Residue swaps in a two-helix minibinder against a HEPN domain-containing protein

The target is a HEPN domain-containing protein, and the sequence modelled here may be only one domain of it. The binder is a minibinder of 65 residues. Both the complexes and the verdicts on binding come from computation, not from experiment, so whether any of these designs really binds is unknown.

Target sequence: MLDVKRIEIAKRNFNQDIKDGYIRKQRPDDNLINALKNNANESLGVANFLFEEDISPLWVIVSSYYSMYYMSNAVLNKLGFKVGDQISHRVTADALIVLVRDKLKSRILQDYDKAKEEYEEIDNLTDEIIELYDLEHKKRLNSQYVMGYEVRISKSNTSLNRAKKFVLELEKTLLEL

Starting design: MTVKEIKKQEKEAIKIFKKAIEKRMKGKSKEEKEKIERYYKMLVKLIRPFFKNKLRKQRAKEKKK

A model of the two together, with the target as the first chain:
């Protein structure tokens, strides 16, 4: 369930993002929409492959989020909006709430915010996360790393399943637009 | 962490994934290997913007000093 404050913030940010050029109104571009759909499905395929092969729980989470980001931007472009070239995950999240809230269940929009927060933790702690990742490789010789790895697997499974549901729902929405 | 160190981390990440992917290709059919290679190529496409963003943030921090 989306909080009324979250919706109010999204509306204010969206209006400012339009003024600042962080998101722009434009004619829908079918080539871009198809490329974004393809990237979303390919990113989800990568996430599923990494999960099944137990290669990198971190990159299951990252790839899962990118699948959601790409499909979101496909929907936004179908509605006549393009998020700027700088990666702007907040702009995308706010635009979904403003432009697509009446077509998506609140849970789907909350799932995008959750996935974005997980990605931002990885991205914002990238120096720390990369250092921790390197330290965990160096410390792989003790049982604490094995237990931490199992937690990351469980978290990645949740992220992957959330991304599968999100991408499916947005594909349906895109067809109805 | 420096810009140089972030670039080194990107190269290491790509190397680690390439090695892991090649390990999973052993004993696979040609068709299965082509599918796995396609996923590897897409993974590299996801890695680059991730590290490009890290580099952008680090360069901004270094300018403030």
């Amino acid at each position: 369930m989306l909080d009324v404050k979250r919706i109010e913030i999204a509306k204010r940010n969206f209006n400012q993002d339009i003024k600042d050029g962080y998101i722009r109104k434009q004619r829908p571009d079918d080539n871009l929409i198809n490329a974004l759909k393809n990237n979303a499905n390919e990113s989800l395929g990568v996430a599923n492959f990494l999960f099944e092969e137990d290669i990198s729980p971190l990159w299951v989470i990252v790839s899962s989020y990118y699948s959601m980001y790409y499909m979101s931007n496909a929907v936004l472009n179908k509605l006549g909006f393009k998020v700027g070239d700088q990666i702007s995950h907040r702009v995308t999240a706010d635009a979904l709430i403003v432009l697509v809230r009446d077509k998506l269940k609140s849970r789907i929009l909350q799932d995008y915010d959750k996935a974005k927060e997980e990605y931002e933790e990885i991205d914002n702690l990238t120096d720390e996360i990369i250092e921790l990742y390197d330290l965990e490789h160096k410390k792989r010789l003790n049982s604490q790393y094995v237990m931490g790895y199992e937690v990351r697997i469980s978290k990645s499974n949740t992220s992957l399943n959330r991304a599968k549901k999100f991408v499916l729902e947005l594909e349906k929405t895109l067809l109805e637009l | 962490m420096t810009v140089k160190e972030i670039k080194k981390q990107e190269k290491e990440a790509i190397k680690i994934f390439k090695k892991a992917i090649e390990k999973r290709m052993k004993g696979k059919s040609k068709e299965e290997k082509e599918k796995i290679e396609r996923y590897y190529k897409m993974l590299v496409k996801l890695i680059r913007p991730f590290f490009k963003n890290k580099l952008r943030k680090q360069r901004a921090k270094e300018k403030k000093k």

The starting design laid two helices against a mostly helical face of the target. From helix 1, Phe17 reached target Ile55, Ser56 and Trp59, Ile21 sat against Phe49, and Arg24 paired with the acidic Glu53 through both a salt bridge and a hydrogen bond to its backbone. Helix 2 supplied a longer greasy stripe. Its Tyr39, Met42, Leu43 and Leu46 covered a patch around target Val46, while Ile47 and Phe50 met Trp59, and Phe50 also reached Val62, Tyr119 and Ile122. Charged and polar groups lay around this stripe: binder Arg38 paired with target Glu42, and binder Asn53 and Lys57 with target Asp123. Each candidate below changed one residue of the best design so far.

The first candidate carried the swap Ile36→Ala, near the start of helix 2. It was predicted to improve binding. Ile36 had rested on target Phe49, and the much smaller Ala36 still touched that ring. Elsewhere in the model, binder Met25 came into contact with Phe49, and Arg24 gained a hydrogen bond to the backbone of Asp54. A likely reason is that a smaller side chain at 36 left more room on Phe49 for its neighbors. Ala36 was carried forward.

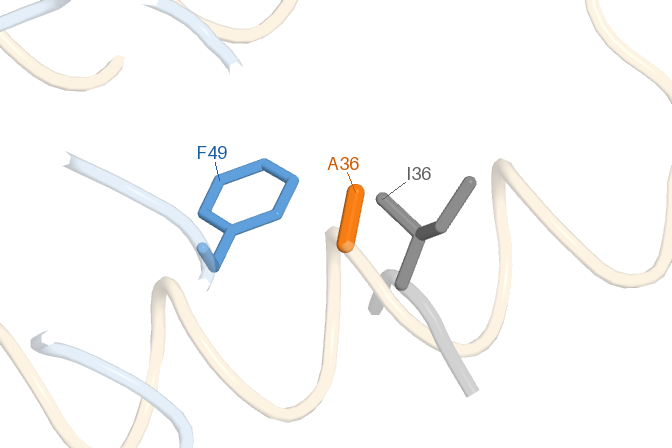
Close-up of Ile36→Ala with target Phe49; the old side chain is gray, the new one orange and the target blue. Throughout, dashed lines are the polar contacts of just the one model drawn; the text counts only contacts that most of the models share.

The next candidate tested Leu43→Trp, in the middle of helix 2. Computed binding went down. Leu43 had nestled against target Val46, Leu50 and Trp59; Trp43 kept Val46 and Trp59 but lost Leu50. Binder Arg24 and Met25 also lost their contacts with Glu53 and Phe49, while Lys45 replaced Arg38 as the salt-bridge partner of Glu42. The bulk of tryptophan was probably too much for a spot that leucine filled well. Leu43 stayed.

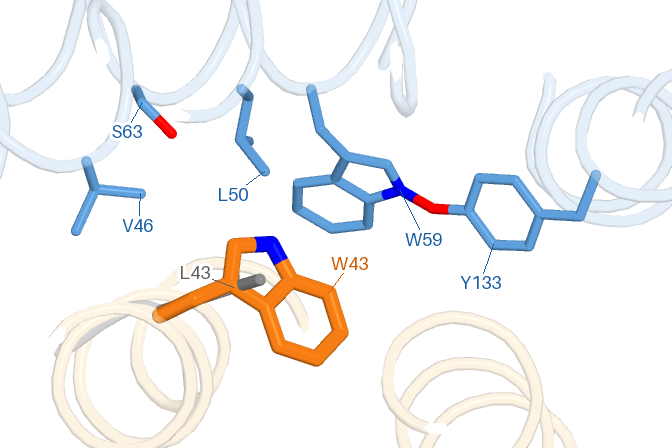
Close-up of Leu43→Trp with target Val46, Leu50, Trp59, Ser63 and Tyr133.

Ile47→Leu, one helical turn further along, came next. It was predicted to leave binding about where it was. Both side chains sat on target Trp59, and with leucine in place binder Ile16 and Phe17 picked up contacts with Ile129 and Leu50. The two residues are equally greasy and the same size, which fits the flat result. The swap was not kept.

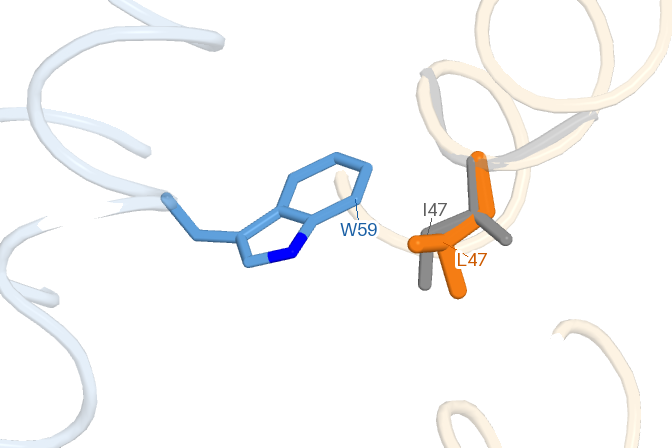
Close-up of Ile47→Leu with target Trp59.

Another candidate replaced an aromatic residue of helix 1 with a larger one, Phe17→Trp. Binding was predicted to be impaired, and by a large margin. Phe17 had touched target Ile55, Ser56, Trp59 and Leu132. Trp17 held on to Trp59 and Leu132, and added Tyr133 and a hydrogen bond to the backbone of Leu132, but it left Ile55 and Ser56. The new hydrogen bond evidently did not compensate in the prediction; the extra size of tryptophan is the likeliest problem. Phe17 was retained.

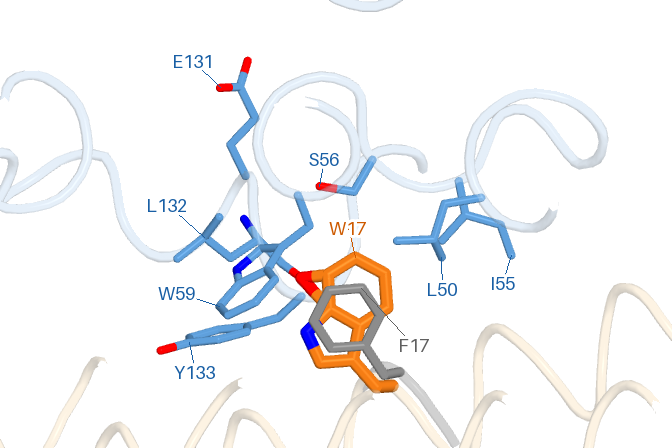
Close-up of Phe17→Trp with target Leu50, Ile55, Ser56, Trp59, Glu131, Leu132 and Tyr133.

At the very start of the chain, in a loop, the swap was Met1→Leu. Computed binding was essentially unchanged. Met1 had lain against target Thr126, and Leu1 did the same, although binder Leu46 lost its contact with Tyr70 in the new model. One greasy side chain had replaced another of similar size at the edge of the interface. Met1 stayed in the best design so far.

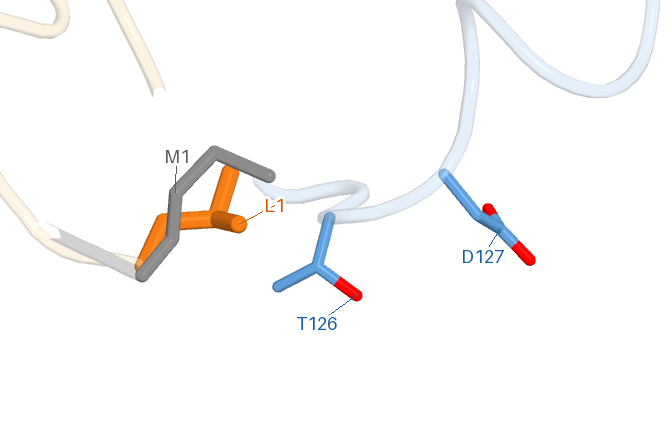
Close-up of Met1→Leu with target Thr126 and Asp127.

Met25→Glu put a charge near the end of helix 1. It was predicted to impair binding severely. Met25 had rested on target Phe49, whereas Glu25 made no lasting contact with the target. The salt bridge from binder Arg38 to Glu42 disappeared too, as did the contacts of Met42 with Asn39 and of Leu43 with Trp59. A negative charge is a poor partner for a greasy ring, and the acidic Glu53 close by would probably make matters worse. Met25 was kept.

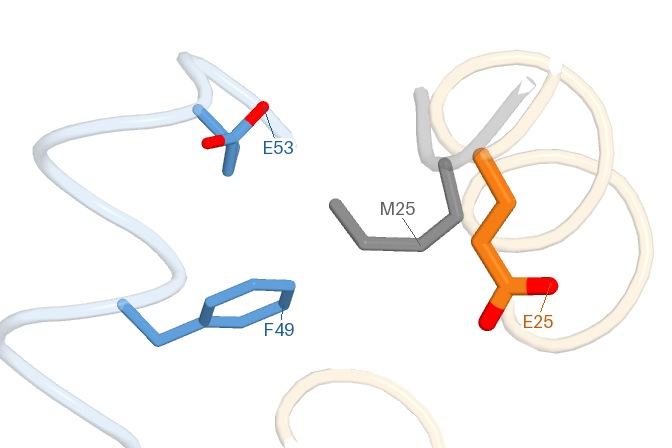
Close-up of Met25→Glu with target Phe49 and Glu53.

The candidate after that carried Pro49→Ala, within helix 2. Computed binding went up. Pro49 had touched target Tyr66, and so did Ala49, while the hydrogen bond from binder Asn53 to Asp123 was lost. The contacts therefore do not explain the gain. Proline generally sits awkwardly inside a helix and alanine sits easily there, so a better-behaved helix 2 is a reasonable guess. Ala49 joined Ala36 in the best design so far.

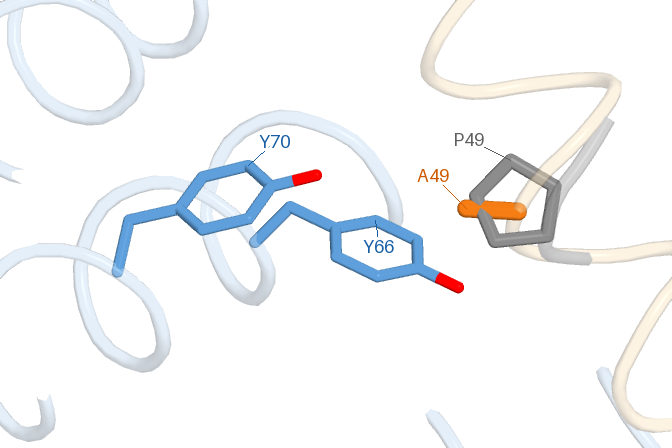
Close-up of Pro49→Ala with target Tyr66 and Tyr70.

Asn53→His followed, one turn beyond Ala49. It was predicted to make no real difference to binding. Asn53 now made only glancing contact with target Tyr119 and Asp123; His53 lay against His89 and Tyr119. The larger ring found more to touch, yet the prediction did not reward it, perhaps because this position lies at the margin of the interface. Asn53 remained.

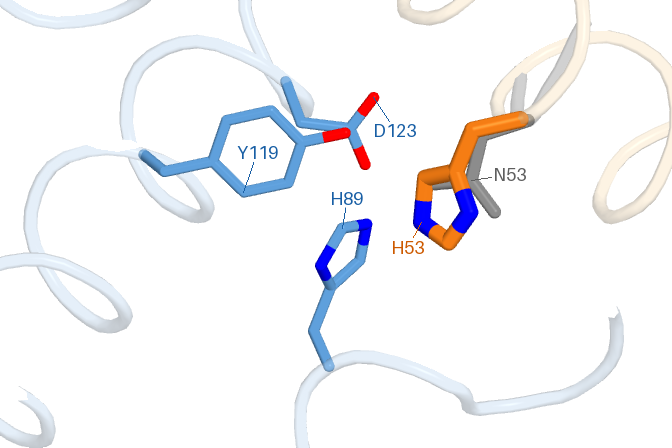
Close-up of Asn53→His with target His89, Tyr119 and Asp123.

In the greasy stripe of helix 2, the swap was Met42→Phe. Predicted binding held steady. Met42 had covered target Asn39, Glu42 and Val46, and Phe42 covered all three and reached Ser43 as well. Both side chains are large and greasy, which probably explains why one could stand in for the other. The best design so far kept its methionine.

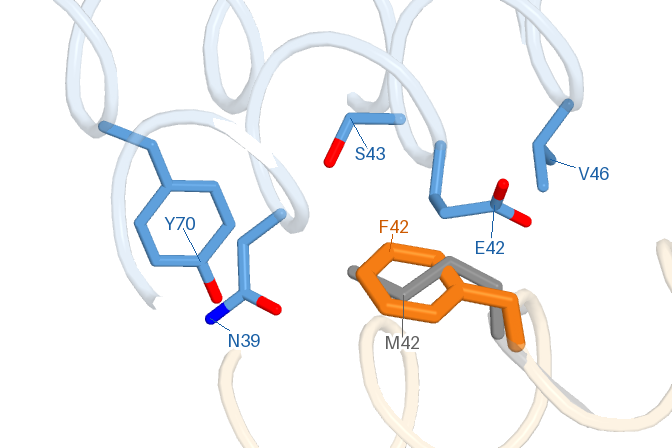
Close-up of Met42→Phe with target Asn39, Glu42, Ser43, Val46 and Tyr70.

Ala13→Val enlarged a small side chain on helix 1. The computation showed no meaningful change in binding. Ala13 had only grazed target Ile130, while Val13 settled against it. In the same model, binder Leu43 lost its contact with Trp59, which may have offset the modest greasy contact gained. Ala13 was left in place.

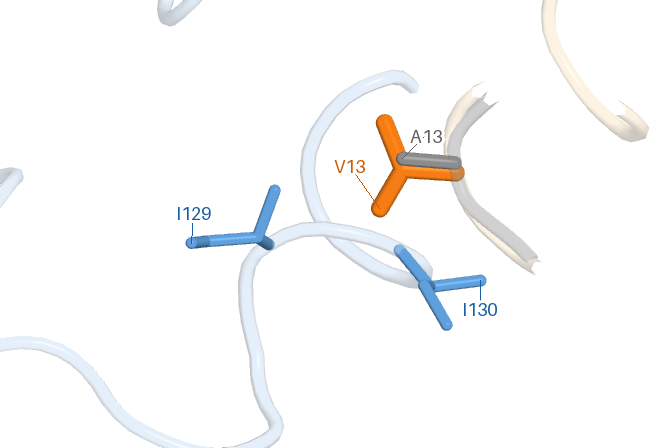
Close-up of Ala13→Val with target Ile129 and Ile130.

The swap Glu32→Arg reversed a charge at the beginning of helix 2. Binding was predicted to stay level. Glu32 had no lasting contact with the target, but Arg32 lay on Phe49 and formed salt bridges with the acidic Glu52 and Glu53, and binder Lys28 also paired with Glu53. The charges match well, so the flat result is instructive: salt bridges in exposed places often add little, because the charges must give up water to form them. Glu32 stayed.

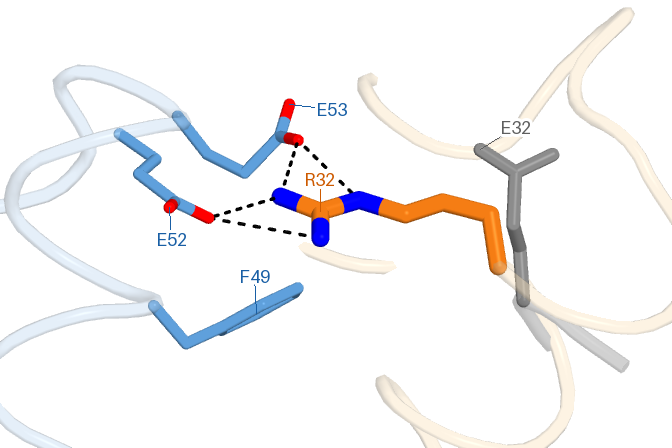
Close-up of Glu32→Arg with target Phe49, Glu52 and Glu53.

Position 17 was then revisited with a smaller side chain, Phe17→Leu. This candidate was predicted to bind about as well as the best design so far. Leu17 kept target Trp59 but lost Ile55 and Ser56, while binder Phe51 gained a contact with Trp59 and Lys28 a salt bridge with Glu53. Trp17 had lost the same two contacts and fared far worse, so their loss alone cannot account for that earlier result. Excess size remains the better inference. Phe17 was not replaced.

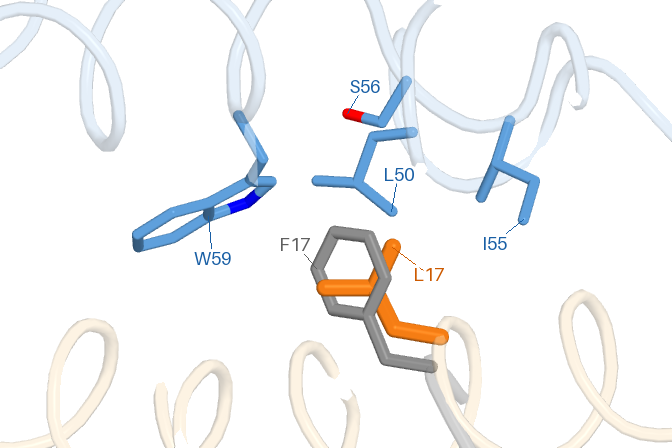
Close-up of Phe17→Leu with target Leu50, Ile55, Ser56 and Trp59.

A second swap at position 53 was Asn53→Phe. Again, computed binding barely moved. Phe53 lay against target His89 in place of the slight contacts that Asn53 made with Tyr119 and Asp123, and binder Gln9 gained a contact with Glu128. Like histidine before it, phenylalanine found a surface here without a predicted benefit, which suggests a position of little consequence. Asn53 was retained.

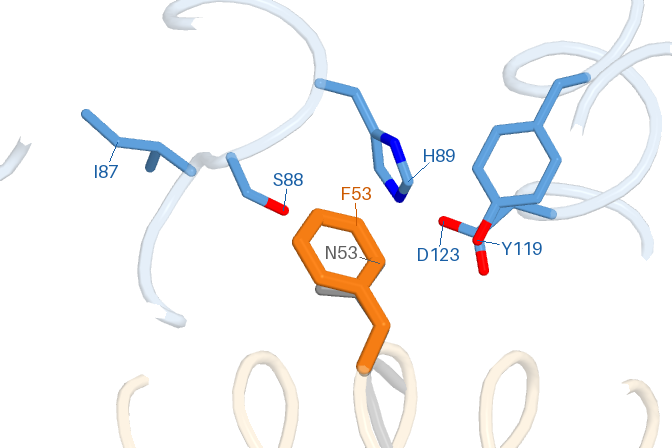
Close-up of Asn53→Phe with target Ile87, Ser88, His89, Tyr119 and Asp123.

Ile21→Val trimmed a greasy residue of helix 1. Its predicted effect on binding was negligible. Both Ile21 and Val21 rested on target Phe49, and binder Lys28 gained a salt bridge with Glu53. The two side chains are alike in shape and differ little in size, so a near tie makes sense. Ile21 carried on.

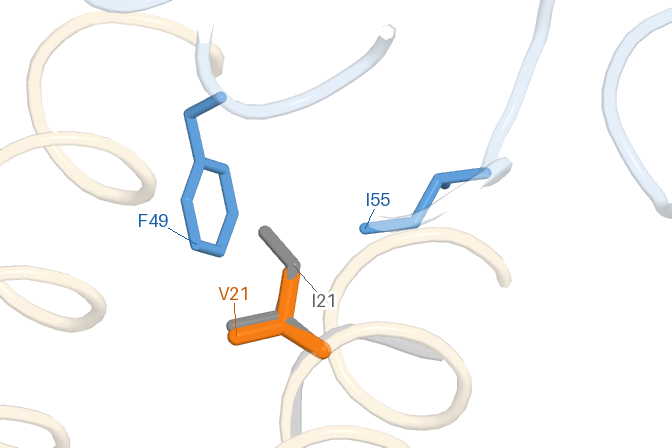
Close-up of Ile21→Val with target Phe49 and Ile55.

Arg38→Leu removed a charge from helix 2. Binding was predicted to be much the same. Arg38 had formed a salt bridge with target Glu42; Leu38 had no lasting contact with the target, though binder Lys28 again paired with Glu53. The lost salt bridge was probably worth little, or was made up for by the other one. Arg38 stayed in the design.

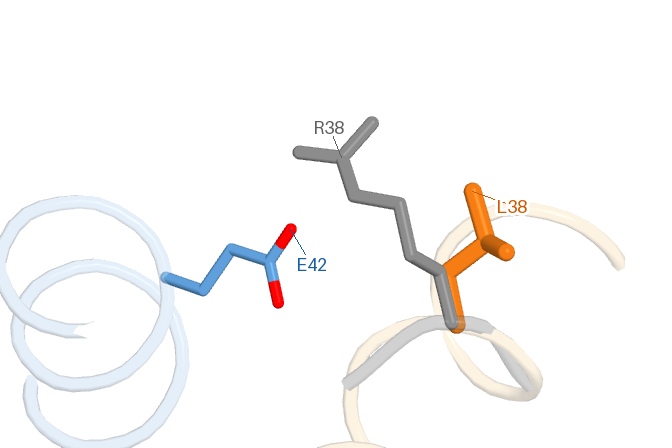
Close-up of Arg38→Leu with target Glu42.

The last candidate swapped Glu12→Leu on helix 1. It, too, was predicted to leave binding roughly unchanged. Glu12 had barely met target Ile130, and Leu12 rested fully against it. A greasy side chain suits isoleucine better than a charged one does, but a single contact at the edge seems to have counted for little. Glu12 was kept.

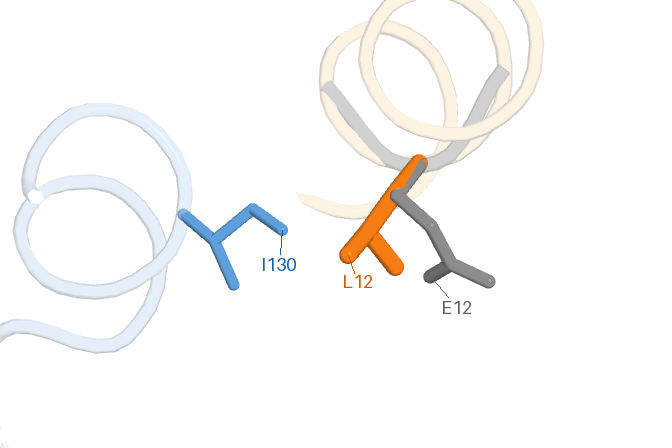
Close-up of Glu12→Leu with target Ile130.

The best design overall is therefore the starting sequence with two swaps, Ile36→Ala/Pro49→Ala, and its binding is predicted to be far better than that of the starting design.

Final design: MTVKEIKKQEKEAIKIFKKAIEKRMKGKSKEEKEKAERYYKMLVKLIRAFFKNKLRKQRAKEKKK

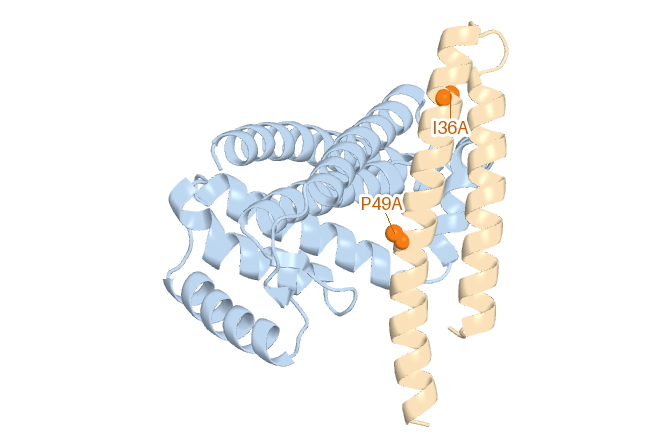
The whole final complex, with the target pale blue, the binder pale orange and the side chains that differ from the start shown as orange spheres.

What this target wants, as far as the predictions go, is a greasy core with well-chosen sizes. On helix 2, Tyr39, Met42, Leu43, Leu46, Ile47 and Phe50 cover the surface running from Val46 to Trp59, Tyr66 and Ile122. On helix 1, Phe17, Ile21 and Met25 cover Trp59 and Phe49. The predictions favor leucine over tryptophan at 43, and phenylalanine or leucine over tryptophan at 17. At 25 they favor greasy methionine and weigh heavily against glutamate. Positions 21, 42 and 47 accepted close greasy relatives. Tyr39, Leu46 and Phe50 were never varied, so their importance is inferred from their many modelled contacts alone.

Small side chains are favored at 36, where Phe49 is shared with several neighbors, and at 49, where alanine still meets Tyr66 and probably suits the helix better than proline does.

Around the core, the target is rich in acids, so basic side chains are a sensible match: in the final model Arg24 pairs with Glu136 and bonds to the backbone of Glu53 and Asp54, and Lys57 pairs with Asp123. Those two were not tested. Where charge was tested, removing Arg38 or adding Arg32 changed little, so extra salt bridges should not be expected to rescue a poor core. Larger side chains at the margins, at 12, 13 and 53, also brought new contacts without predicted gain. The predictions favor keeping the core greasy, avoiding tryptophan where space is tight, keeping negative charge away from Phe49, and judging a swap by how well it fits, not by how many contacts it adds.